# Shaping a minibinder against a CoA-binding protein

The site on this CoA-binding protein from Methanosarcinaceae poses a mixed chemical problem. Aromatic and aliphatic side chains lie exposed on its helices, with lysines, an arginine and several serines nearby. A partner must shield the oily groups from water without stranding the polar ones. Here the partner is a helical minibinder of 63 residues. Every structure and every judgment about binding below comes from computation rather than measurement.

Target sequence: MATKQEEFWKRDNFAVITDGTKPALKWAIDELRKRDKNIYVVDLSEKPASGSLTSISDLPDKVENVIIGITTTEPARIIEELAAKGITDFWVHWKTDTCDVEHLTYDPELDIITGRCPMMYLGKSMSIHGFHRIIARSLGKY

Starting binder: GSLSEEEKEEAIRLMRKLYEEIKKEKGAKEALKEIREYFLDAVGDIPNKDELKRKFKKEFDKN

Structure prediction before any mutation:
Amino acid sequence: MATKQEEFWKRDNFAVITDGTKPALKWAIDELRKRDKNIYVVDLSEKPASGSLTSISDLPDKVENVIIGITTTEPARIIEELAAKGITDFWVHWKTDTCDVEHLTYDPELDIITGRCPMMYLGKSMSIHGFHRIIARSLGKY
Amino acid sequence: GSLSEEEKEEAIRLMRKLYEEIKKEKGAKEALKEIREYFLDAVGDIPNKDELKRKFKKEFDKN
Repeated sequence: MATKQEEFWKRDNFAVITDGTKPALKWAIDELRKRDKNIYVVDLSEKPASGSLTSISDLPDKVENVIIGITTTEPARIIEELAAKGITDFWVHWKTDTCDVEHLTYDPELDIITGRCPMMYLGKSMSIHGFHRIIARSLGKY
Repeated sequence: GSLSEEEKEEAIRLMRKLYEEIKKEKGAKEALKEIREYFLDAVGDIPNKDELKRKFKKEFDKN
């Protein structure tokens, strides 16, 4: 039986919301493209990558699942805005889930994964799992 | 929480394993760049980050 986290990656149409501050998001984009997924990258940094969208309002209606890894704006606001457009499935990258994001996890209309790095599921190496666990323990992740 | 010496050595060993995986695909120069960026972001908040950074540099200065 596949876990909820494993099922997240089985869809075909993804949006990735990045601001360039989380290296793992770059790796996730690369891996999803290797898997021939339909990827729409929204780059909220001051110097967006060539070919990226610059606003979540530009995302097409076919987007199913949204990955968020930003530190320069509040990710909960991104979730609220996209939820108003009918999107229900979100992955908020490890160490970017805020108190406001945690509050949104109580909304029964939303499926929000937190506390996990996408590469724990997209990578073939157990190295990221082990490293993540060590760092989380040091931060008192209990 | 402070990391034990064993946990710090394990963290560095895991970064070496990840480096080798990326190196196979992208070569040593790009692998080191990506690993350094990921490592520094991940450890930036931990209490003994300077010791981990020093161990990382020692491990990868031979590349």

Each candidate is made from the current lead, initially the starting binder, and compared with it. Target residues are always labelled as such; all others belong to the binder.

1. E7W+D41W replaces two acids. E7 forms a salt bridge with target R137, while D41 pairs with target K22, rests against target P23 and makes a backbone hydrogen bond to target K95. The candidate ranks far lower. The model cannot place it reliably, but trading two salt bridges for bulky rings is a plausible cause.

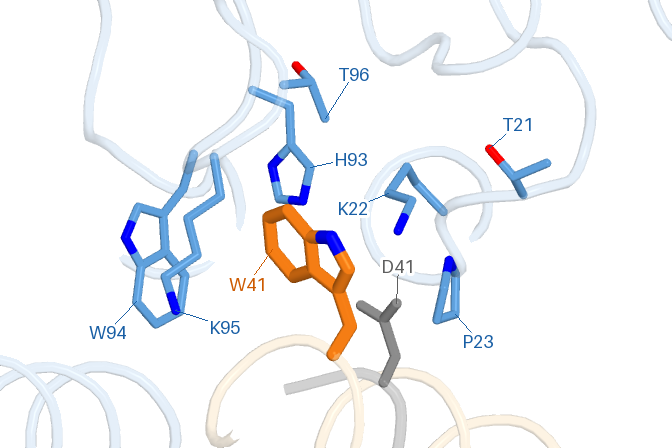
D41W near target K22, P23 and K95, with the old side chain in gray, the new one in orange and target residues in blue. The close-ups each come from a single predicted structure, whose polar contacts are dashed; the description keeps to bonds found in a majority of the models.

2. In F39M+D41K, the original phenylalanine lies against target F131 and the aspartate pairs with target K22. This candidate is far less likely to bind, by the model, and has no dependable pose. A lysine facing target K22 and K95 probably meets repulsion, though the lost aromatic contact may also matter.

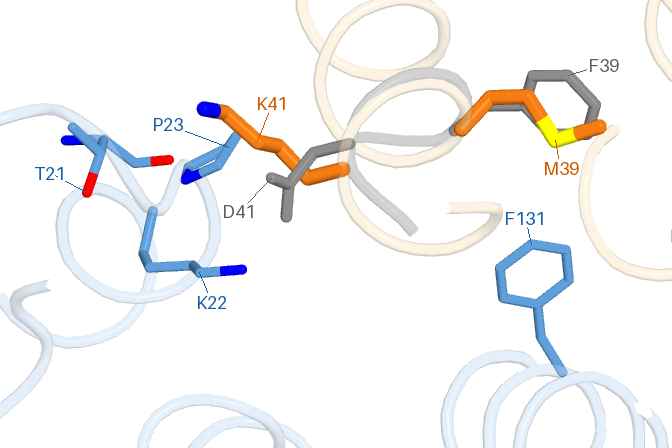
D41K and F39M, overlaid on the earlier design's pose, beside target K22, P23 and F131.

3. E7D+I22F shortens the acid paired with target R137 and enlarges a residue touching target W27. The ranking is essentially unchanged, so the current lead stays. D7 keeps the salt bridge and F22 still meets the tryptophan, although K26 loses its pairing with target D30. Both positions seem to tolerate a new size when their chemical character is preserved.

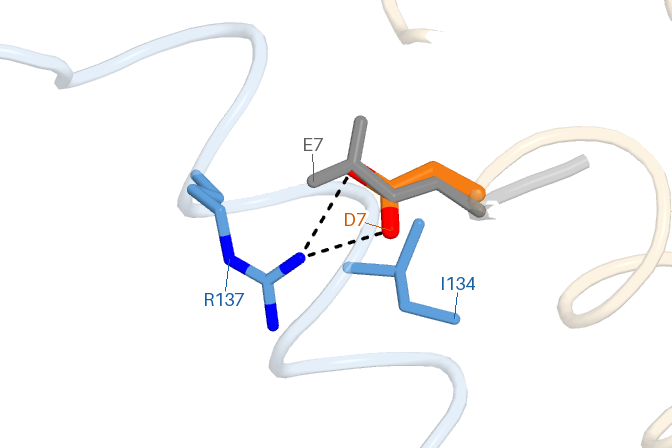
E7D beside target I134 and R137.

4. G1L+E34D alters G1, whose backbone hydrogen-bonds to target S138, and E34, which lies against target W27 and hydrogen-bonds to it. The candidate ranks lower. Its placement is uncertain. The shorter acid may fall short of the tryptophan, or leucine may restrict the flexible chain end.

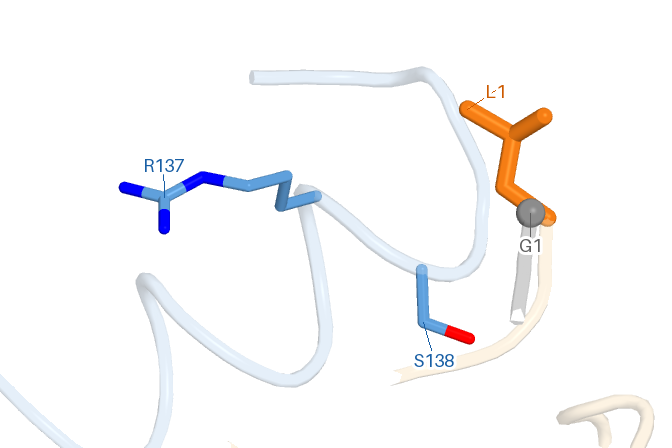
G1L beside target R137 and S138.

5. L3Y+V43M enlarges L3, which rests on target I134 and S138, and V43, which only grazes target F131 and I135. The model ranks it far lower and finds no trustworthy arrangement. Crowding at either position is possible, but there are no contacts to confirm it.

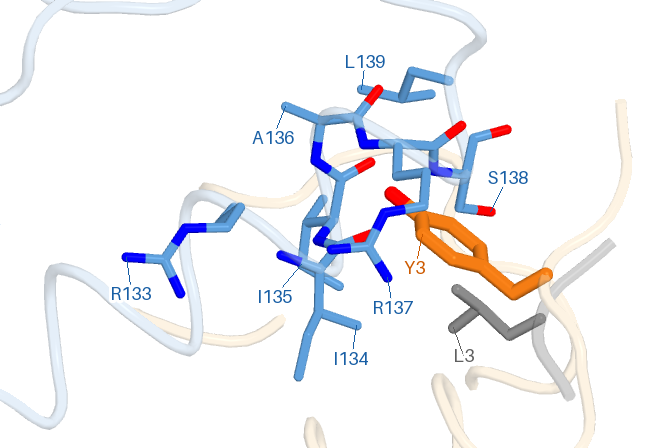
L3Y, overlaid on the earlier design's pose, near target I134, R137 and S138.

6. S2P+K17E changes a serine with no lasting target contact and a lysine that brushes target S127. The candidate ranks higher and becomes the current lead. P2 makes a backbone hydrogen bond to target R137, while E17 still only brushes the serine. Proline may steady the chain end, and the added negative charge may suit a site rich in basic residues, but the two effects cannot be separated.

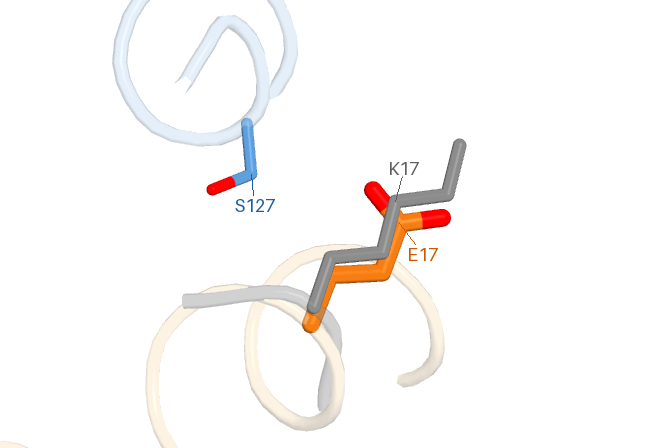
K17E beside target S127.

7. A42M+I46V acts on the second helix and the loop after it. A42 touches target F131 and makes a backbone hydrogen bond to target K95, and I46 contacts target I135, S138 and L139. The candidate ranks far higher, and both changes are carried forward. M42 reaches target W94, F131, H132 and I135, while V46 keeps only target I135. The longer side chain plausibly fills space that alanine leaves empty, though the smaller valine may share the credit.

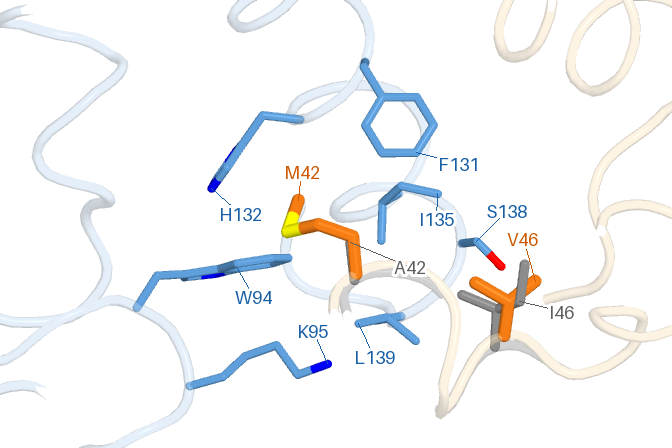
A42M and I46V among target W94, F131, H132 and I135.

8. E7W+L14A replaces the partner of target R137 and a leucine lying across target S127, G130 and F131. By the model, binding is far less likely. W7 lies against target I134 and R137 without a salt bridge, and A14 touches only target F131. Small packing gains elsewhere apparently cannot repay the lost charge pair and hydrophobic cover.

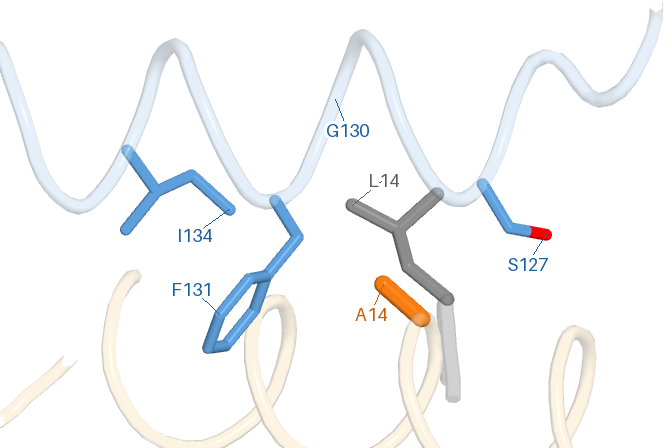
L14A opposite target S127, G130 and F131.

9. G1W+Y38I changes the glycine bonded to target S138 and the tyrosine spanning target W27 and F131. It ranks far lower, with no reliable pose. Isoleucine is probably too short to bridge the two rings, although the bulky chain end may contribute.

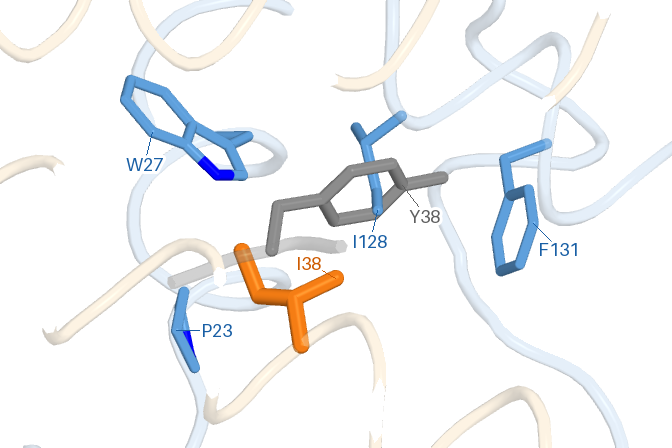
Y38I near target W27, I128 and F131.

10. G1Q+L52Y replaces the same glycine and a third-helix leucine that scarcely reaches target I135. The candidate ranks lower. Y52 now contacts target I135 and hydrogen-bonds to target S138, but Q1 loses the glycine's hydrogen bonds. L3 also slips off target I134, and V46 off target I135, suggesting that the new contacts come at the expense of established ones.

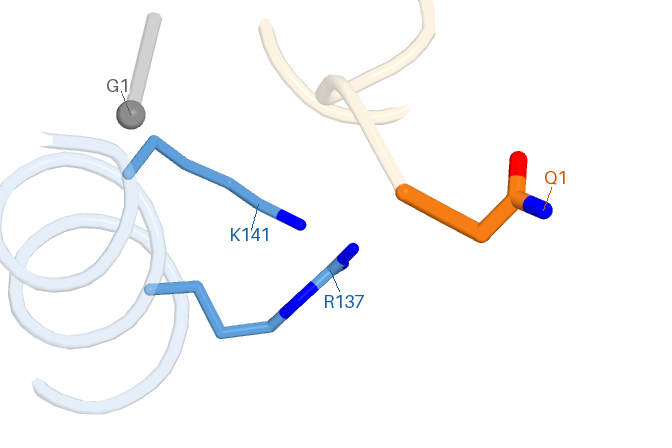
G1Q near target R137 and K141, with the old binder overlaid on the new pose.

11. I35V+E37D trims one carbon each from I35, which has no persistent target contact, and E37, which leans on target P23. This candidate is more likely to bind, by the model, and becomes the current lead. V35 remains out of contact, D37 still meets target P23, and E21 gains a hydrogen bond to target S127. The local contacts do not explain the gain; a subtle shift of the helices is one possibility.

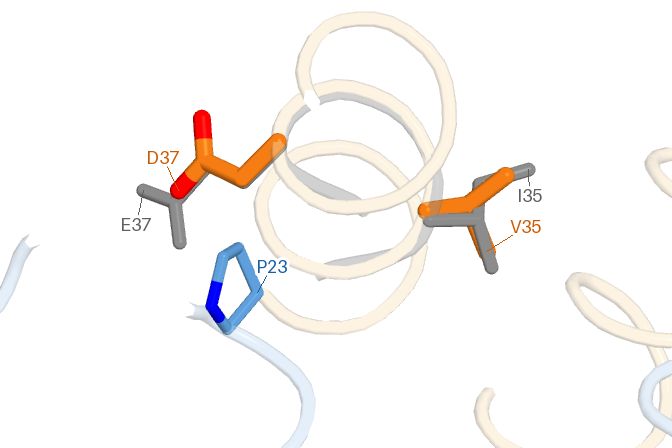
E37D and I35V with target P23.

12. L3R+D37G replaces the leucine on target I134 and S138 and the aspartate on target P23. The result ranks far lower, and the model settles on no clear complex. Arginine may be repelled by target R137, while glycine removes a side-chain contact and tends to loosen a helix.

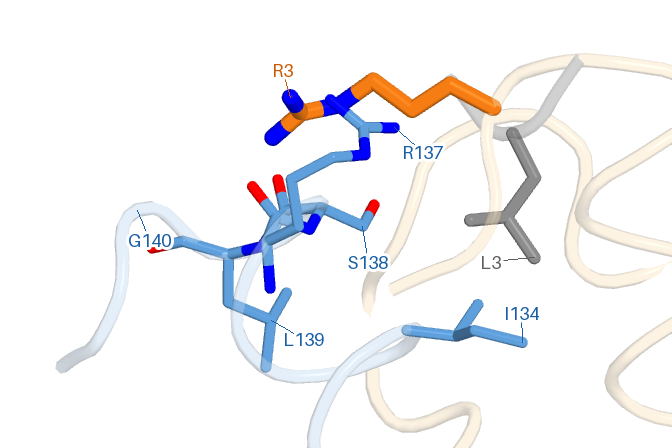
L3R, overlaid on the earlier design's pose, near target I134, R137 and S138.

13. E7R+L14S reverses the charge facing target R137 and puts a small polar residue in place of the leucine on target G130 and F131. It ranks lower. R7 contacts target I134 instead, S14 touches only target S127, and the hydrogen bonds that E17 and E21 make to that target serine in the current lead disappear. Either the broken salt bridge or the lost nonpolar packing could be responsible.

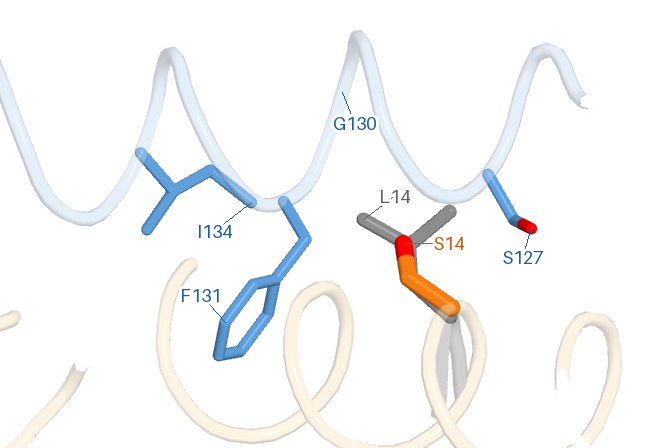
L14S opposite target S127, G130 and F131.

14. E17Q+M42E changes the glutamate bonded to target S127 and the methionine among target W94, F131, H132 and I135. The candidate ranks about level and is not adopted. Q17 keeps its hydrogen bond, though E21 loses its own to target S127. E42 lies against target W94 and F131, hydrogen-bonds to that tryptophan and makes a backbone hydrogen bond to target K95. These polar bonds seem to offset the reduced packing.

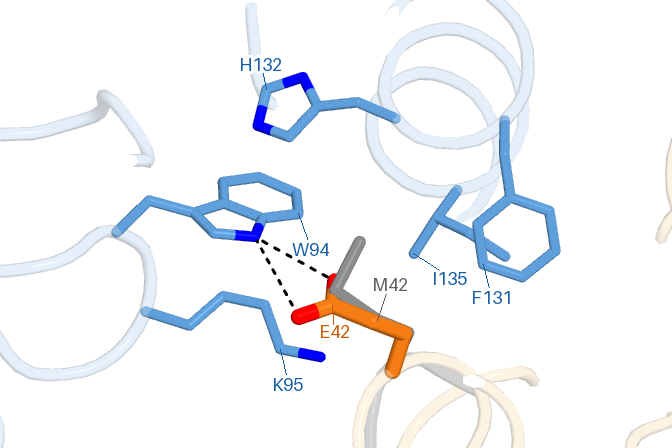
M42E among target W94, K95 and F131.

15. E7L+L14A puts leucine in place of the acid paired with target R137 and shortens the residue covering target G130 and F131. The model ranks it far lower. L7 meets target I134, A14 touches target S127 and F131, and E21 loses its bond to target S127. A nonpolar contact at position 7 appears unable to make up for what the two changes remove.

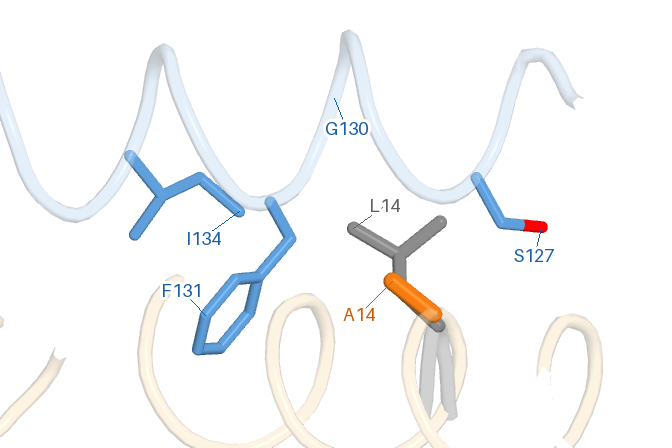
L14A near target S127, G130, F131 and I134.

16. I22L+M42E changes the isoleucine on target W27 and the methionine reaching target W94 and its neighbours. Binding is about as likely as before, by the model, and the current lead stays. L22 keeps its contact, while E42 again touches target F131 and bonds to target W94 and K95. This second level result suggests that reach matters more at position 42 than strict hydrophobicity.

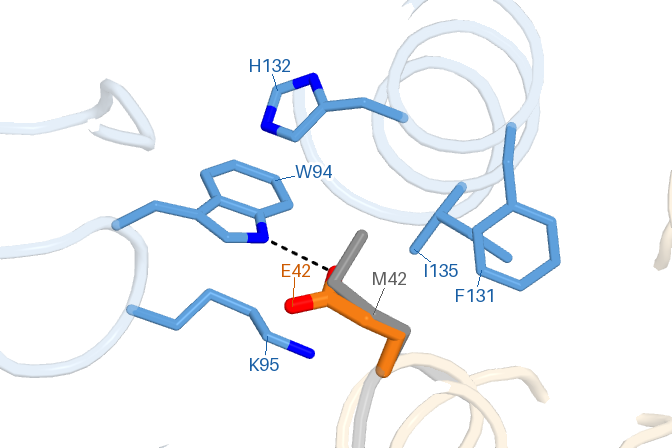
M42E beside target W94, K95, F131 and H132.

17. L14S+E17H alters the leucine on target G130 and F131 and the glutamate bonded to target S127. The candidate ranks far lower. S14 touches only target S127, H17 hardly reaches it, and E21 loses its bond there, although E10 gains a salt bridge to target R133. Because E7 is intact here, the case for leucine at position 14 strengthens, though histidine may add to the loss.

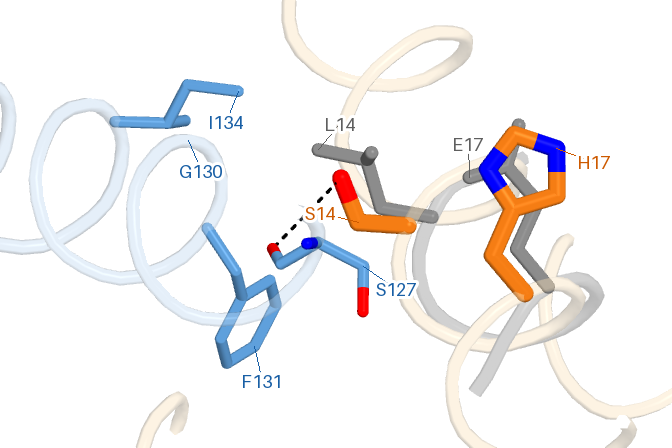
L14S and E17H opposite target S127, G130 and F131.

18. K26S+D45A replaces K26, paired with target D30, and D45, which pairs with target K95 and touches target L139. It is far less likely to bind, by the model. Both salt bridges vanish, M42 leaves target I135, and E17 and E21 lose their bonds to target S127. One or both charge pairs probably help hold the wider interface in register.

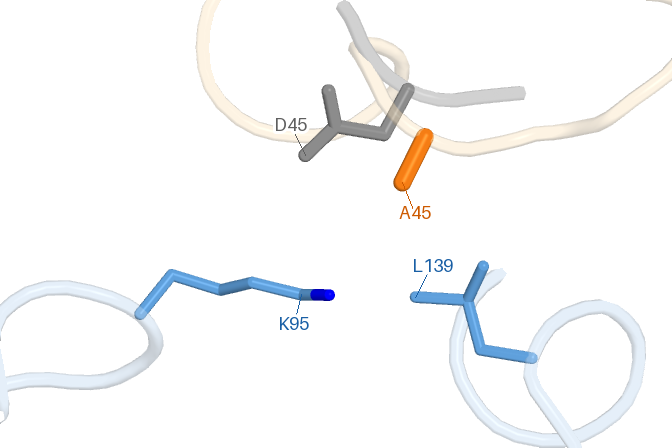
D45A beside target K95 and L139.

19. E10A+Y38I changes the glutamate resting on target I134 and the tyrosine against target W27 and F131. It ranks far lower. A10 makes only glancing contact, I38 meets target M119 instead of either ring, and E34 loses hold of target W27. Together with candidate 9, this points to a need for the aromatic side chain, although Y38I is never tested alone.

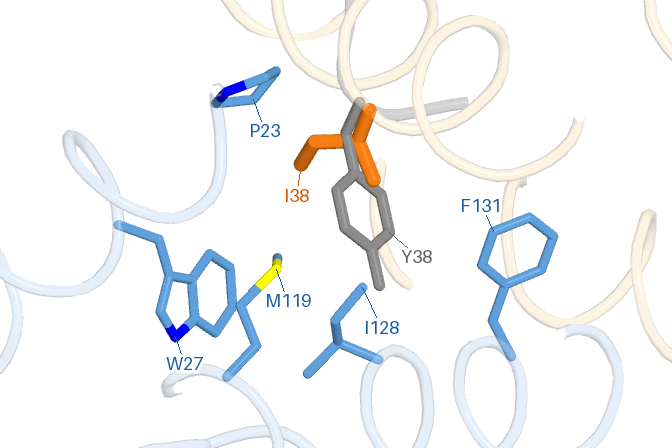
Y38I among target W27, M119 and F131.

The best design overall is candidate 11, which carries S2P+K17E+I35V+E37D+A42M+I46V. It ranks far higher than the starting binder, and its interface is predicted with confidence.

Final binder: GPLSEEEKEEAIRLMRELYEEIKKEKGAKEALKEVRDYFLDMVGDVPNKDELKRKFKKEFDKN

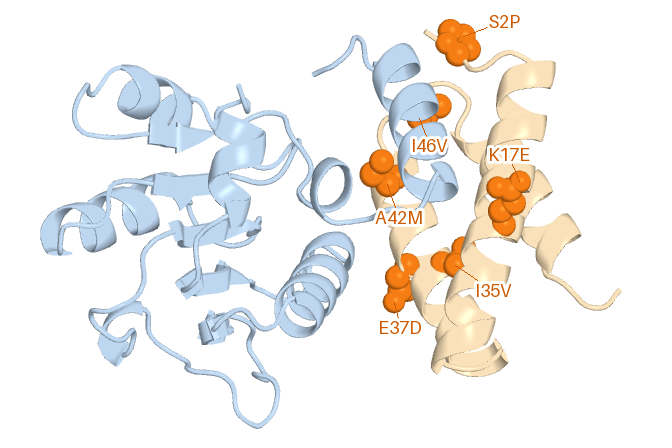
The whole final complex, with the target in pale blue, the binder in pale orange and side chains that differ from the start as orange spheres.

The predictions favor a binder that covers target F131 and W27 with substantial nonpolar side chains. Leucine at 14 and tyrosine at 38 have the most support, though always from paired changes, and A11, M15, L18, F39 and a hydrophobic residue at 22 complete the patch. Position 42 suits a side chain long enough to reach target W94, whether methionine or glutamate, alongside valine at 46. At the chain end, G1, P2 and L3 fit against target I134, R137 and S138.

Around this core, the predictions favor complementary charges: acids at 7, 41 and 45 for target R137, K22 and K95, and lysine at 26 for target D30. Hydrogen-bonding side chains at 17 and 21 meet the target's serines. The changes to avoid, by the model, are those seen in lower-ranking candidates, chiefly shrinking position 14, removing the ring at 38, adding bulk at 1 or 3, and removing or reversing the paired charges.